# A nanobody against a SnoaL-like domain

A tryptophan on a helix offers its broad ring to binders of this target, a SnoaL-like domain-containing protein. The site also includes a loop and strands bearing nonpolar and acidic side chains.

Target sequence: MELKDIANTLVDACRTQGETELLANHYHPDAVSVEAADYSGMGRETTGVEGIRGKHAWWNDTFEVHGGDVQGPFLHGNDRFAVIFKIECTEKATGERMDMTEVAIYTVADGKIVREEFFGTG

Starting nanobody: EVQLVESGGGVVQPGGSLRLSCAASGFAFSKNPMAWYRQAAGIERELIASILPDGETKYVDSVKGRFTISRDNSENTMYLQMNSLRAEDTGLYYCARGMLYKMRFRYWGQGTLVTVSS

Co-folded model of the target and the binder:
């Protein structure tokens, strides 16, 4: 797939709650995910799509998403794109509500996402 | 309300051992990463050990081999076994709740004091 097609597929998936199929079909098995900070205490990086899938499962178990926005894709060269996420959510266990803005930069190789890196703007 | 209560601090001689406990409530303890931080006088809190819900651990180099972090998810309790204590381990020890993904909601206990002196 060309960069534009992968980028549009990602944005569409994020808008339609299609992340399961996105990870299955469009992520390299060895893809690396990098958080904006060491939130877990285990470092910023997660290696492998299975680890990324585990983070998504944890998020869905922990937070209820009420709304948000997906802006992009913003293409760069032939191998990267950015997306801006706005997320309105509540932590289930505490009831604490929050709004987040996050920029993600994705790197594409061989028609698959090989890296995602997140940046907080809050 | 999230609460984290540390205990087990005290005064020990160099080479001694202490076991710290962190009792947690008000959140899904078994589903969250947990960590120990320490703060020496005049220094910012530093991460020293962390543990994932599945038991995977990570340590900073200065405590590796001497400290062991563990958790009992059925009792909502995290532990830090500290062996071969040194004077530079003196400080206030905090347990903290982490997050696996996205922005941090970090909750801290009040801390328990560890003093290593001859």
């Amino acid at each position: 797939m060309e960069l534009k097609d992968i980028a549009n597929t990602l944005v569409d998936a994020c808008r339609t709650q299609g992340e399961t199929e996105l990870l299955a079909n469009h992520y390299h098995p060895d893809a690396v995910s990098v958080e904006a900070a060491d939130y877990s205490g285990m470092g910023r990086e997660t290696t492998g799509v299975e680890g990324i899938r585990g983070k998504h499962a944890w998020w869905n178990d922990t937070f209820e998403v009420h709304g948000g926005d997906v802006q992009g894709p913003f293409l760069h060269g032939n191998d990267r794109f950015a997306v801006i996420f706005k997320i309105e959510c509540t932590e289930k266990a505490t009831g604490e509500r929050m709004d987040m803005t996050e920029v993600a930069i994705y790197t594409v190789a061989d028609g698959k996402i090989v890296r995602e890196e997140f940046f907080g703007t809050g | 309300e999230v609460q984290l209560v540390e205990s087990g601090g005290g005064v020990v001689q160099p080479g001694g051992s202490l076991r710290l406990s962190c009792a947690a409530s008000g959140f899904a303890f078994s589903k969250n990463p947990m960590a120990w931080y320490r703060q020496a006088a005049g220094i910012e809190r530093e991460l020293i050990a962390s543990i994932l819900p599945d038991g995977e651990t990570k340590y900073v180099d200065s405590v590796k081999g001497r400290f062991t972090i563990s958790r009992d998810n059925s009792e909502n309790t995290m532990y830090l076994q500290m062996n071969s204590l040194r004077a530079e381990d003196t400080g206030l020890y905090y347990c903290a709740r982490g997050m696996l993904y996205k922005m941090r909601f970090r909750y801290w206990g009040q801390g328990t004091l560890v003093t290593v002196s001859s």

Numbering is sequential along each chain, not by an antibody scheme. All structures and binding effects here come from computation rather than measurement. Each mutant is made from, and compared with, the best design so far.

## CDR3 and CDR1 along the helix

Q: What does L100E do in CDR3?

A: It gives a predicted loss and is dropped. Leu100 rests against target Trp58, whereas the mutant cannot be placed reliably. A carboxylate probably suits that ring poorly.

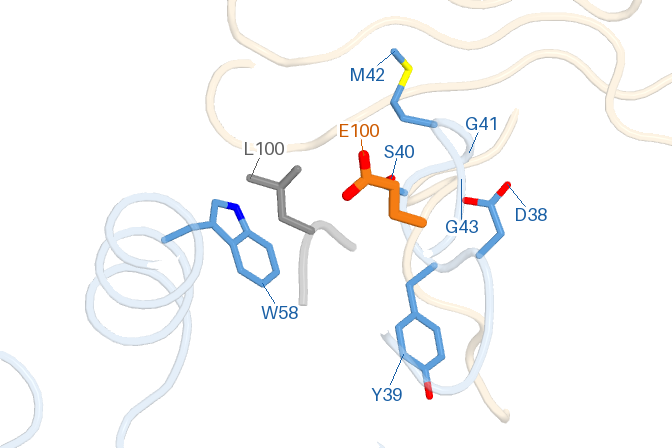
L100E overlaid on the earlier pose near target Ser40 and Trp58, with the old side chain gray, the new orange and target residues blue. Throughout, dashed lines are the polar contacts of just the one model drawn; the discussion ignores those that don't recur across predictions.

Q: How does G98L/K102R fare in the same loop?

A: The predicted gain is large, and both swaps are kept. Gly98 only grazes target Tyr39, while Leu98 packs against Ser40. Arg102 retains lysine's contacts with target Trp59 and Ile87 and its salt bridge to Glu102, and adds Met100. Backbone hydrogen bonds to target Glu35 and Tyr39 disappear. Added packing may outweigh them, though neither swap is isolated.

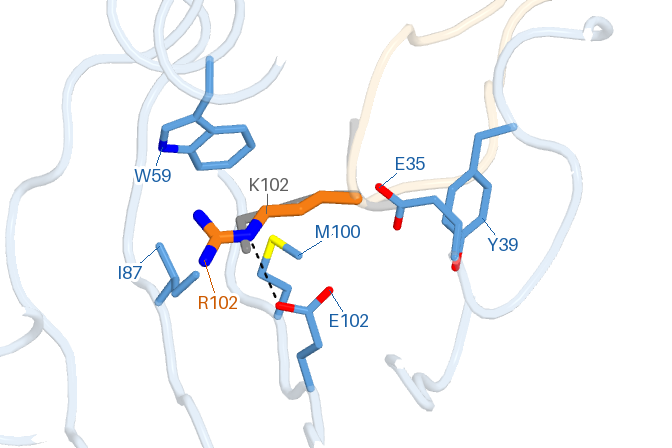
K102R among target Trp59, Ile87, Met100 and Glu102.

Q: What follows from L100P?

A: A large predicted loss, so leucine stays. Its contact with target Trp58 gives way to an uncertain pose. Proline restricts the backbone and may distort CDR3.

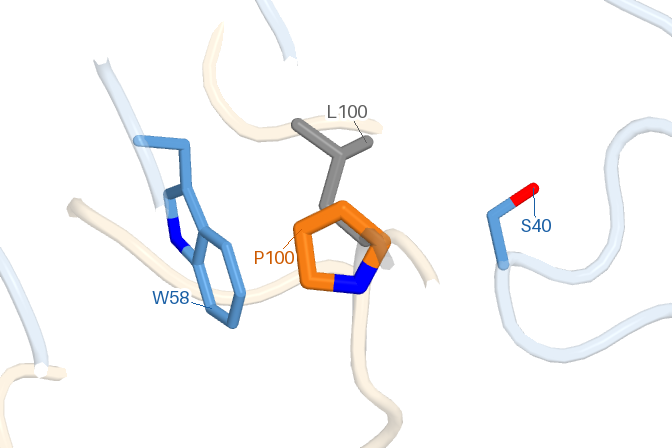
L100P beside target Ser40 and Trp58.

Q: And M103V, further along CDR3?

A: This mutant is expected to be a much stronger binder and is carried forward. Like methionine, valine touches target Trp59, Phe63, Met98 and Met100, while binder Arg102 gains packing against target Glu102. A compact, less flexible side chain may seat the loop better.

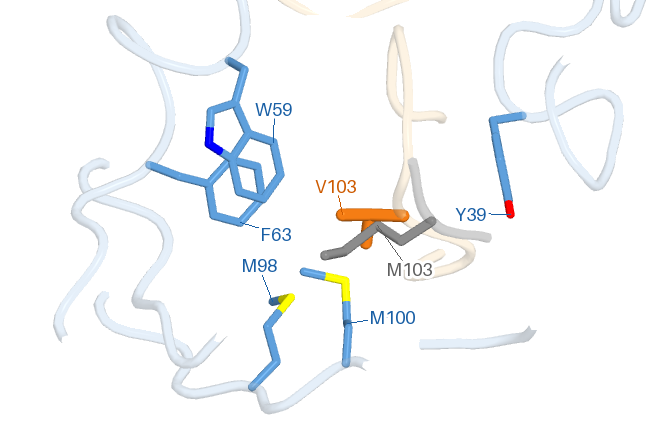
M103V among target Trp59, Phe63, Met98 and Met100.

Q: What does K31H/N32I do in CDR1?

A: It brings a large predicted loss and is dropped. His31 keeps the backbone hydrogen bond to target Trp58 but lacks lysine's salt bridge to Asp61, and Ile32 loses asparagine's light touch on Trp58. CDR3 also loses packing against target Met100 and Tyr39. The missing charge may contribute, but either swap could be responsible.

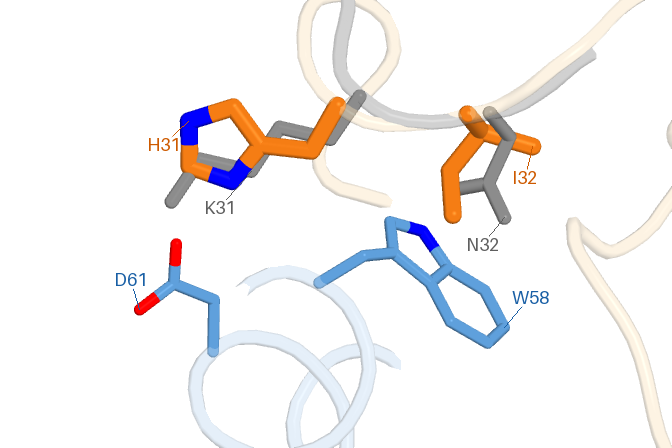
K31H/N32I near target Trp58 and Asp61.

Q: How does A28P/L100F, spanning CDR1 and CDR3, compare?

A: Predicted binding is about unchanged, and neither swap is kept. Pro28 packs against target Ala93, which alanine only brushes, and Phe100 takes over leucine's contact with Trp58. Another nonpolar side chain seems tolerable at 100, at least in this pairing.

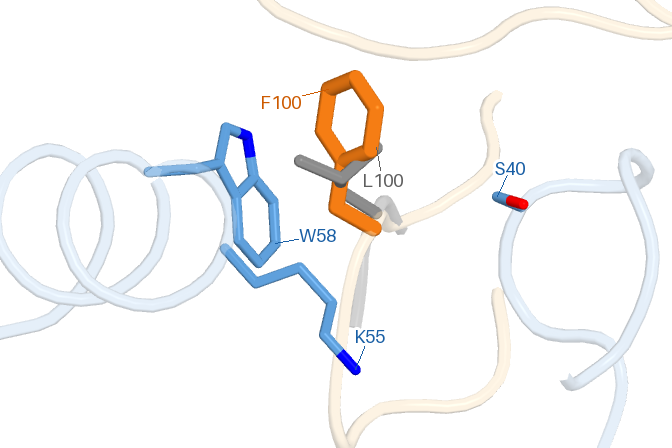
L100F beside target Ser40, Lys55 and Trp58.

## CDR2 and the flanks of the site

Q: What happens with S50L in CDR2?

A: A much weaker binder is expected, so serine stays. Ser50 lies against target Gly41 and hydrogen-bonds to its backbone. Leucine is bulkier and has no hydroxyl, which may explain why the mutant finds no dependable pose.

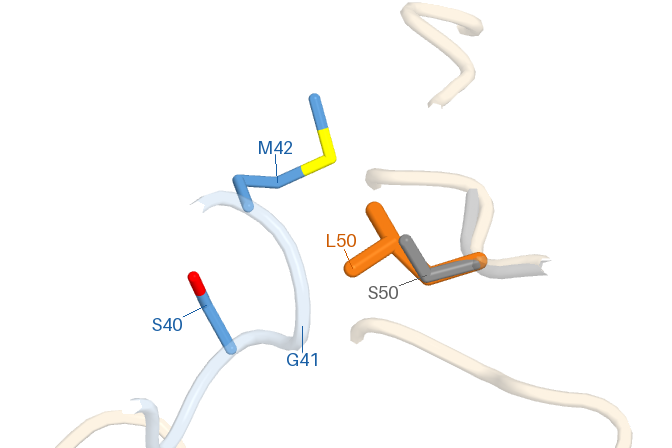
S50L overlaid on the earlier pose near target Ser40, Gly41 and Met42.

Q: What about N32Y/Y101W, in CDR1 and CDR3?

A: The pair gives a predicted gain and is kept. Where asparagine barely reaches target Trp58, Tyr32 packs against Trp58, Thr62 and Glu91 and hydrogen-bonds to Glu91. Trp101 keeps tyrosine's contacts with target Glu35, Lys55, Trp58 and Trp59, adding His56 and a hydrogen bond to Glu35. Both rings combine broad surface with a polar group, so either could help.

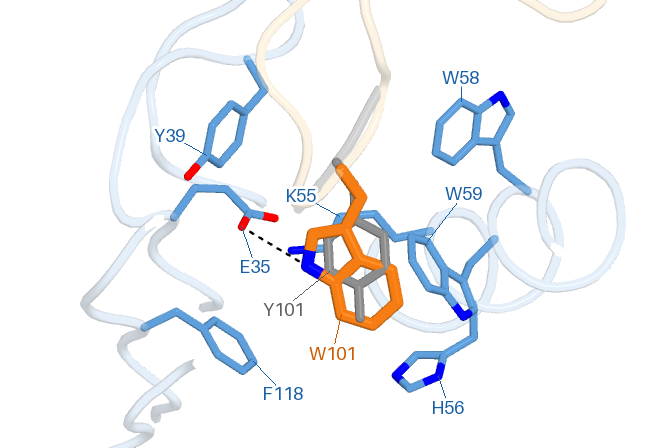
Y101W among target Glu35, Lys55, His56, Trp58 and Trp59.

Q: How does R104N/Y107L fare in CDR3?

A: A loss is predicted, and both swaps are dropped. Asn104 keeps arginine's contact with target Tyr39 and adds Gly122, while Leu107 loses tyrosine's faint contacts with Thr94 and Glu96. These small differences do not clearly explain the result.

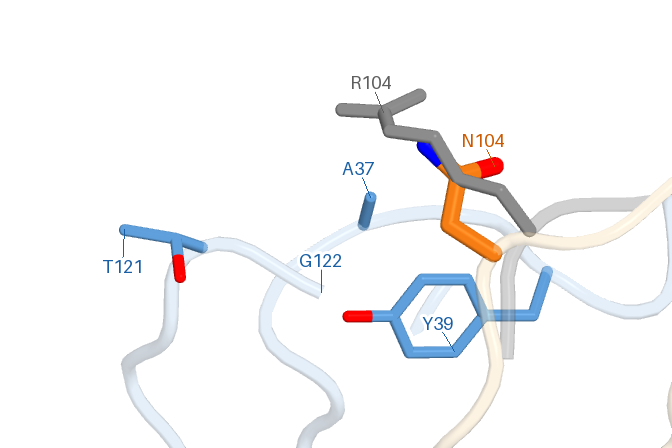
R104N near target Tyr39 and Gly122.

Q: What does L100W/R102V do?

A: It produces a large predicted loss and is dropped. The mutant has no trustworthy pose. Valine cannot reproduce the salt bridge from binder Arg102 to target Glu102, and tryptophan may crowd target Trp58, but their effects cannot be separated.

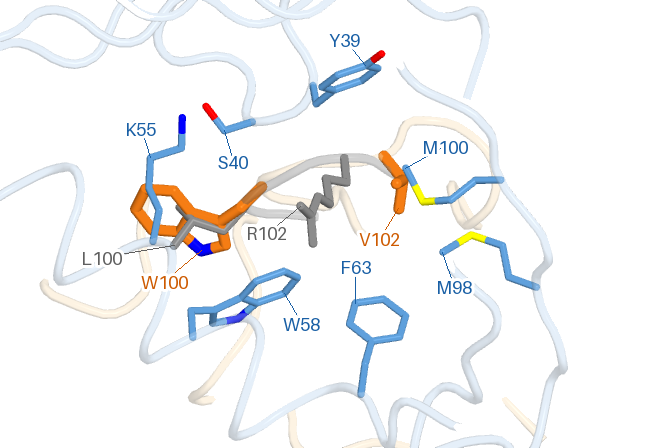
L100W/R102V near target Trp58, Phe63 and Met100.

Q: And S50F in CDR2?

A: This mutant is expected to be a much weaker binder, and Ser50 remains. As with leucine, the pose is uncertain. Both results suggest that the backbone of target Gly41 favors a small hydrogen-bonding neighbor.

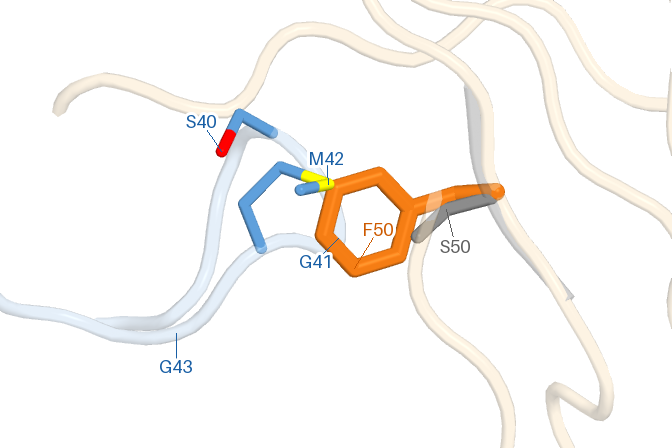
S50F overlaid on the earlier pose near target Gly41 and Met42.

## CDR3 between the strands and the helix

Q: What follows from R97Y, at the base of CDR3?

A: The predicted loss is large, so arginine stays. Its salt bridge to target Glu91 is replaced by glancing contacts with Glu91 and Thr94. A neutral ring apparently cannot substitute for the charge pair.

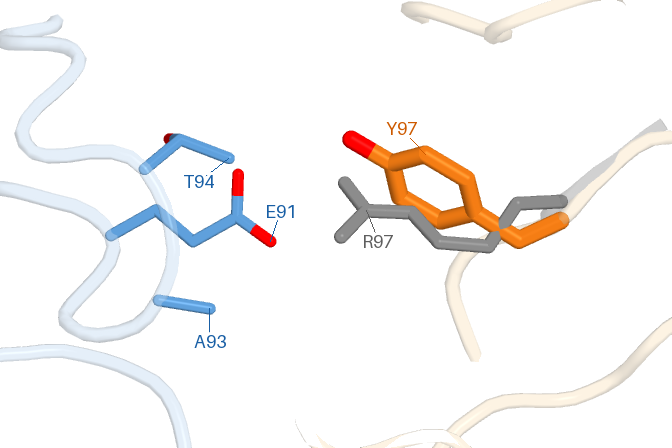
R97Y beside target Glu91, Ala93 and Thr94.

Q: How does M99G compare?

A: It shows a large predicted loss and is dropped. The backbone hydrogen bond with target Ser40 survives, but methionine's packing against Trp58 goes. Binder Phe105 gains contacts with target Phe63 and Glu91, which seemingly cannot offset the missing side chain or glycine's flexibility.

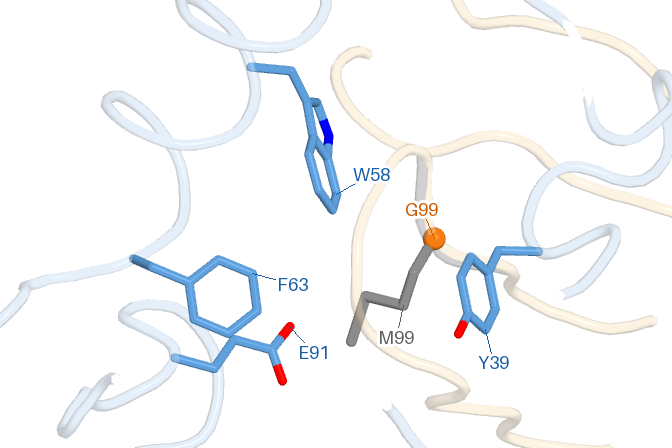
M99G near target Tyr39, Trp58 and Phe63.

Q: What happens with L100G/V103G?

A: Much weaker binding is expected, and neither swap is kept. Gly100 only skims target Ser40 and Trp58, and Gly103 gives up valine's packing against Phe63, Met98 and Met100. Binder Arg102 and Arg104 lose contacts too. Removing both side chains probably leaves gaps and loosens the loop.

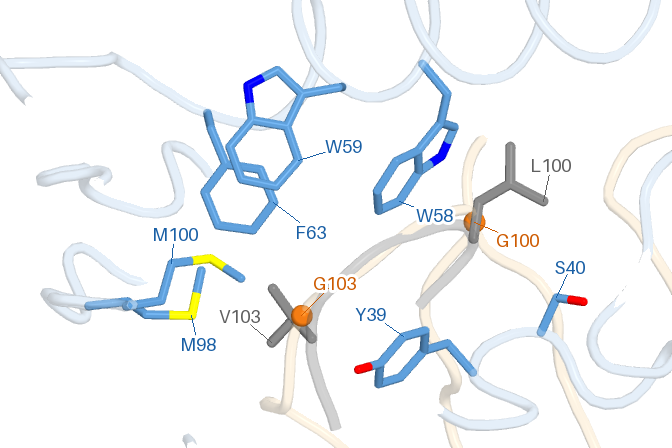
L100G/V103G among target Trp58, Phe63, Met98 and Met100.

Q: What does R104K do?

A: Essentially no change is predicted, and arginine stays. Lysine touches target Gly122 instead of Tyr39, while binder Met99 regains a backbone hydrogen bond with Tyr39. Either long, positive side chain seems acceptable here.

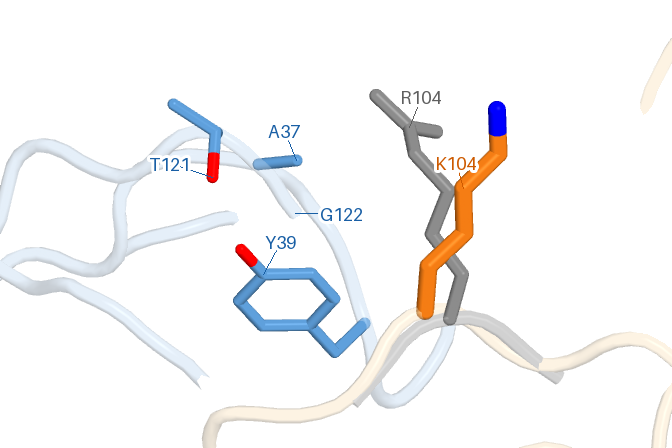
R104K near target Tyr39 and Gly122.

Q: How does V103L fare?

A: A large predicted loss leaves valine in place. Both residues touch target Phe63, Met98 and Met100, so the contacts do not explain it. Since methionine also trails valine, the patch may prefer a short side chain branched near the backbone.

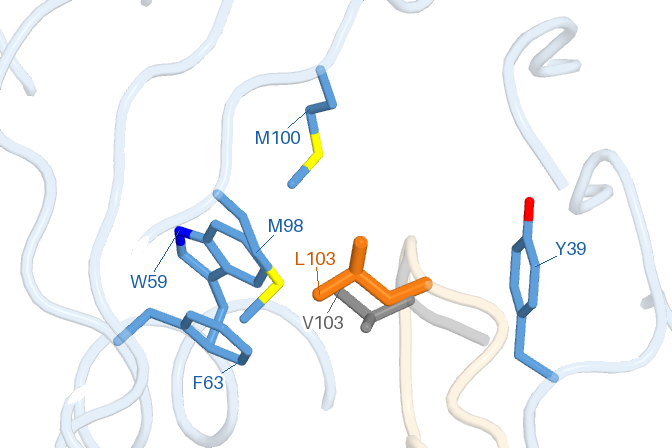
V103L among target Phe63, Met98 and Met100.

Q: And M99H/W101Y?

A: The mutant is expected to be a weaker binder and is dropped. His99 keeps methionine's contacts and adds target Phe63. Tyr101 packs like tryptophan but lacks its hydrogen bond to target Glu35, and binder Tyr32 loses touch with target Thr62. The missing bond may matter, though His99 could share the blame.

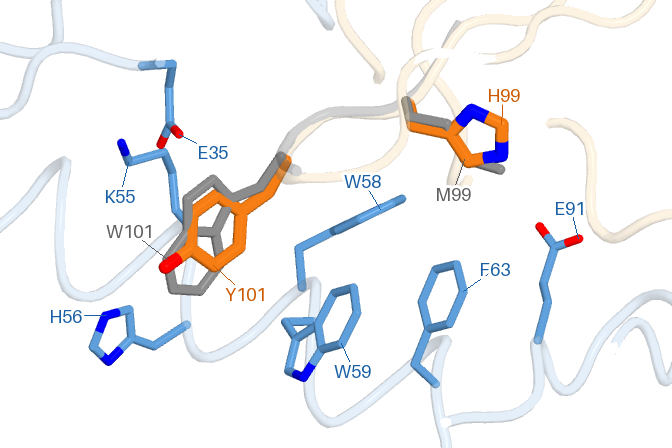
M99H/W101Y near target Glu35, Trp58 and Phe63.

## Around the target's Ser40 loop

Q: What follows from P33K/M99E, in CDR1 and CDR3?

A: A large loss is predicted, and the pair is dropped. Pro33 lies against target Ser40 and Met99 against Trp58, whereas the mutant cannot be placed with confidence. Burying either new charge could be costly.

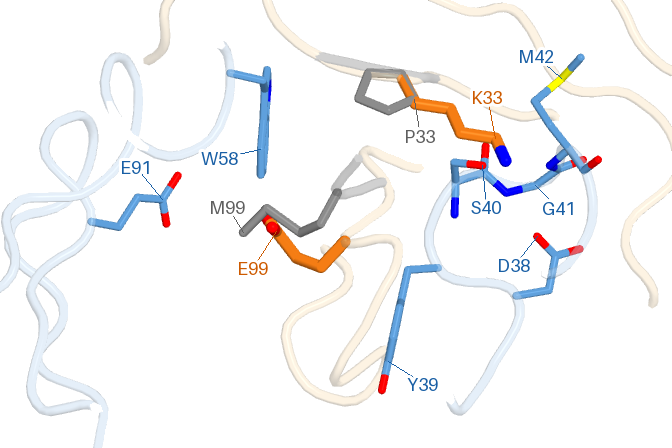
P33K/M99E overlaid on the earlier pose near target Ser40 and Trp58.

Q: What does L52Y do in CDR2?

A: It gives a large predicted loss, so leucine stays. Tyrosine keeps the contact with target Met42 and adds Ser40, while binder Leu100 gains target Lys55. The contacts do not account for the result: touching more need not mean fitting better.

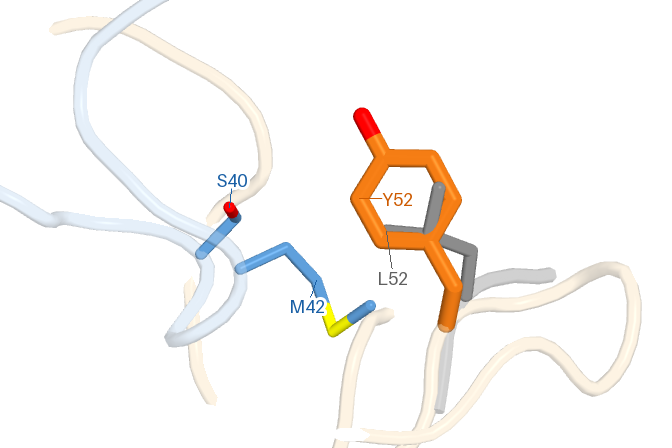
L52Y beside target Ser40 and Met42.

## The whole interface

The best design overall carries N32Y/G98L/Y101W/K102R/M103V. It has a confidently modelled interface and is expected to be a much stronger binder than the start.

Final sequence: EVQLVESGGGVVQPGGSLRLSCAASGFAFSKYPMAWYRQAAGIERELIASILPDGETKYVDSVKGRFTISRDNSENTMYLQMNSLRAEDTGLYYCARLMLWRVRFRYWGQGTLVTVSS

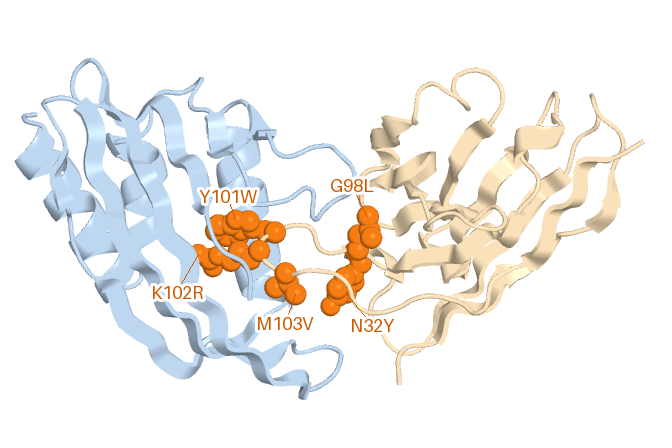
The final complex, with the target pale blue, the binder pale orange and side chains differing from the start as orange spheres.

The predictions favor a CDR3 that covers target Trp58 with nonpolar side chains, here Met99 and Leu100, and sets compact Val103 against target Phe63, Met98 and Met100. They also favor hydrogen-bonding aromatics at binder positions 32 and 101, and Leu98 with Arg102, although each of these gains belongs to a pair.

Positive side chains suit the target's acids. The clearest case is binder Arg97 with target Glu91, while paired swaps suggest the same for Arg102 with target Glu102 and Lys31 with target Asp61. Against the target loop, the predictions prefer small, polar Ser50 and aliphatic Leu52.

They disfavor bulk at binder position 50, tyrosine at 52 or 97, glycine at 99, glutamate or proline at 100, and longer side chains at 103.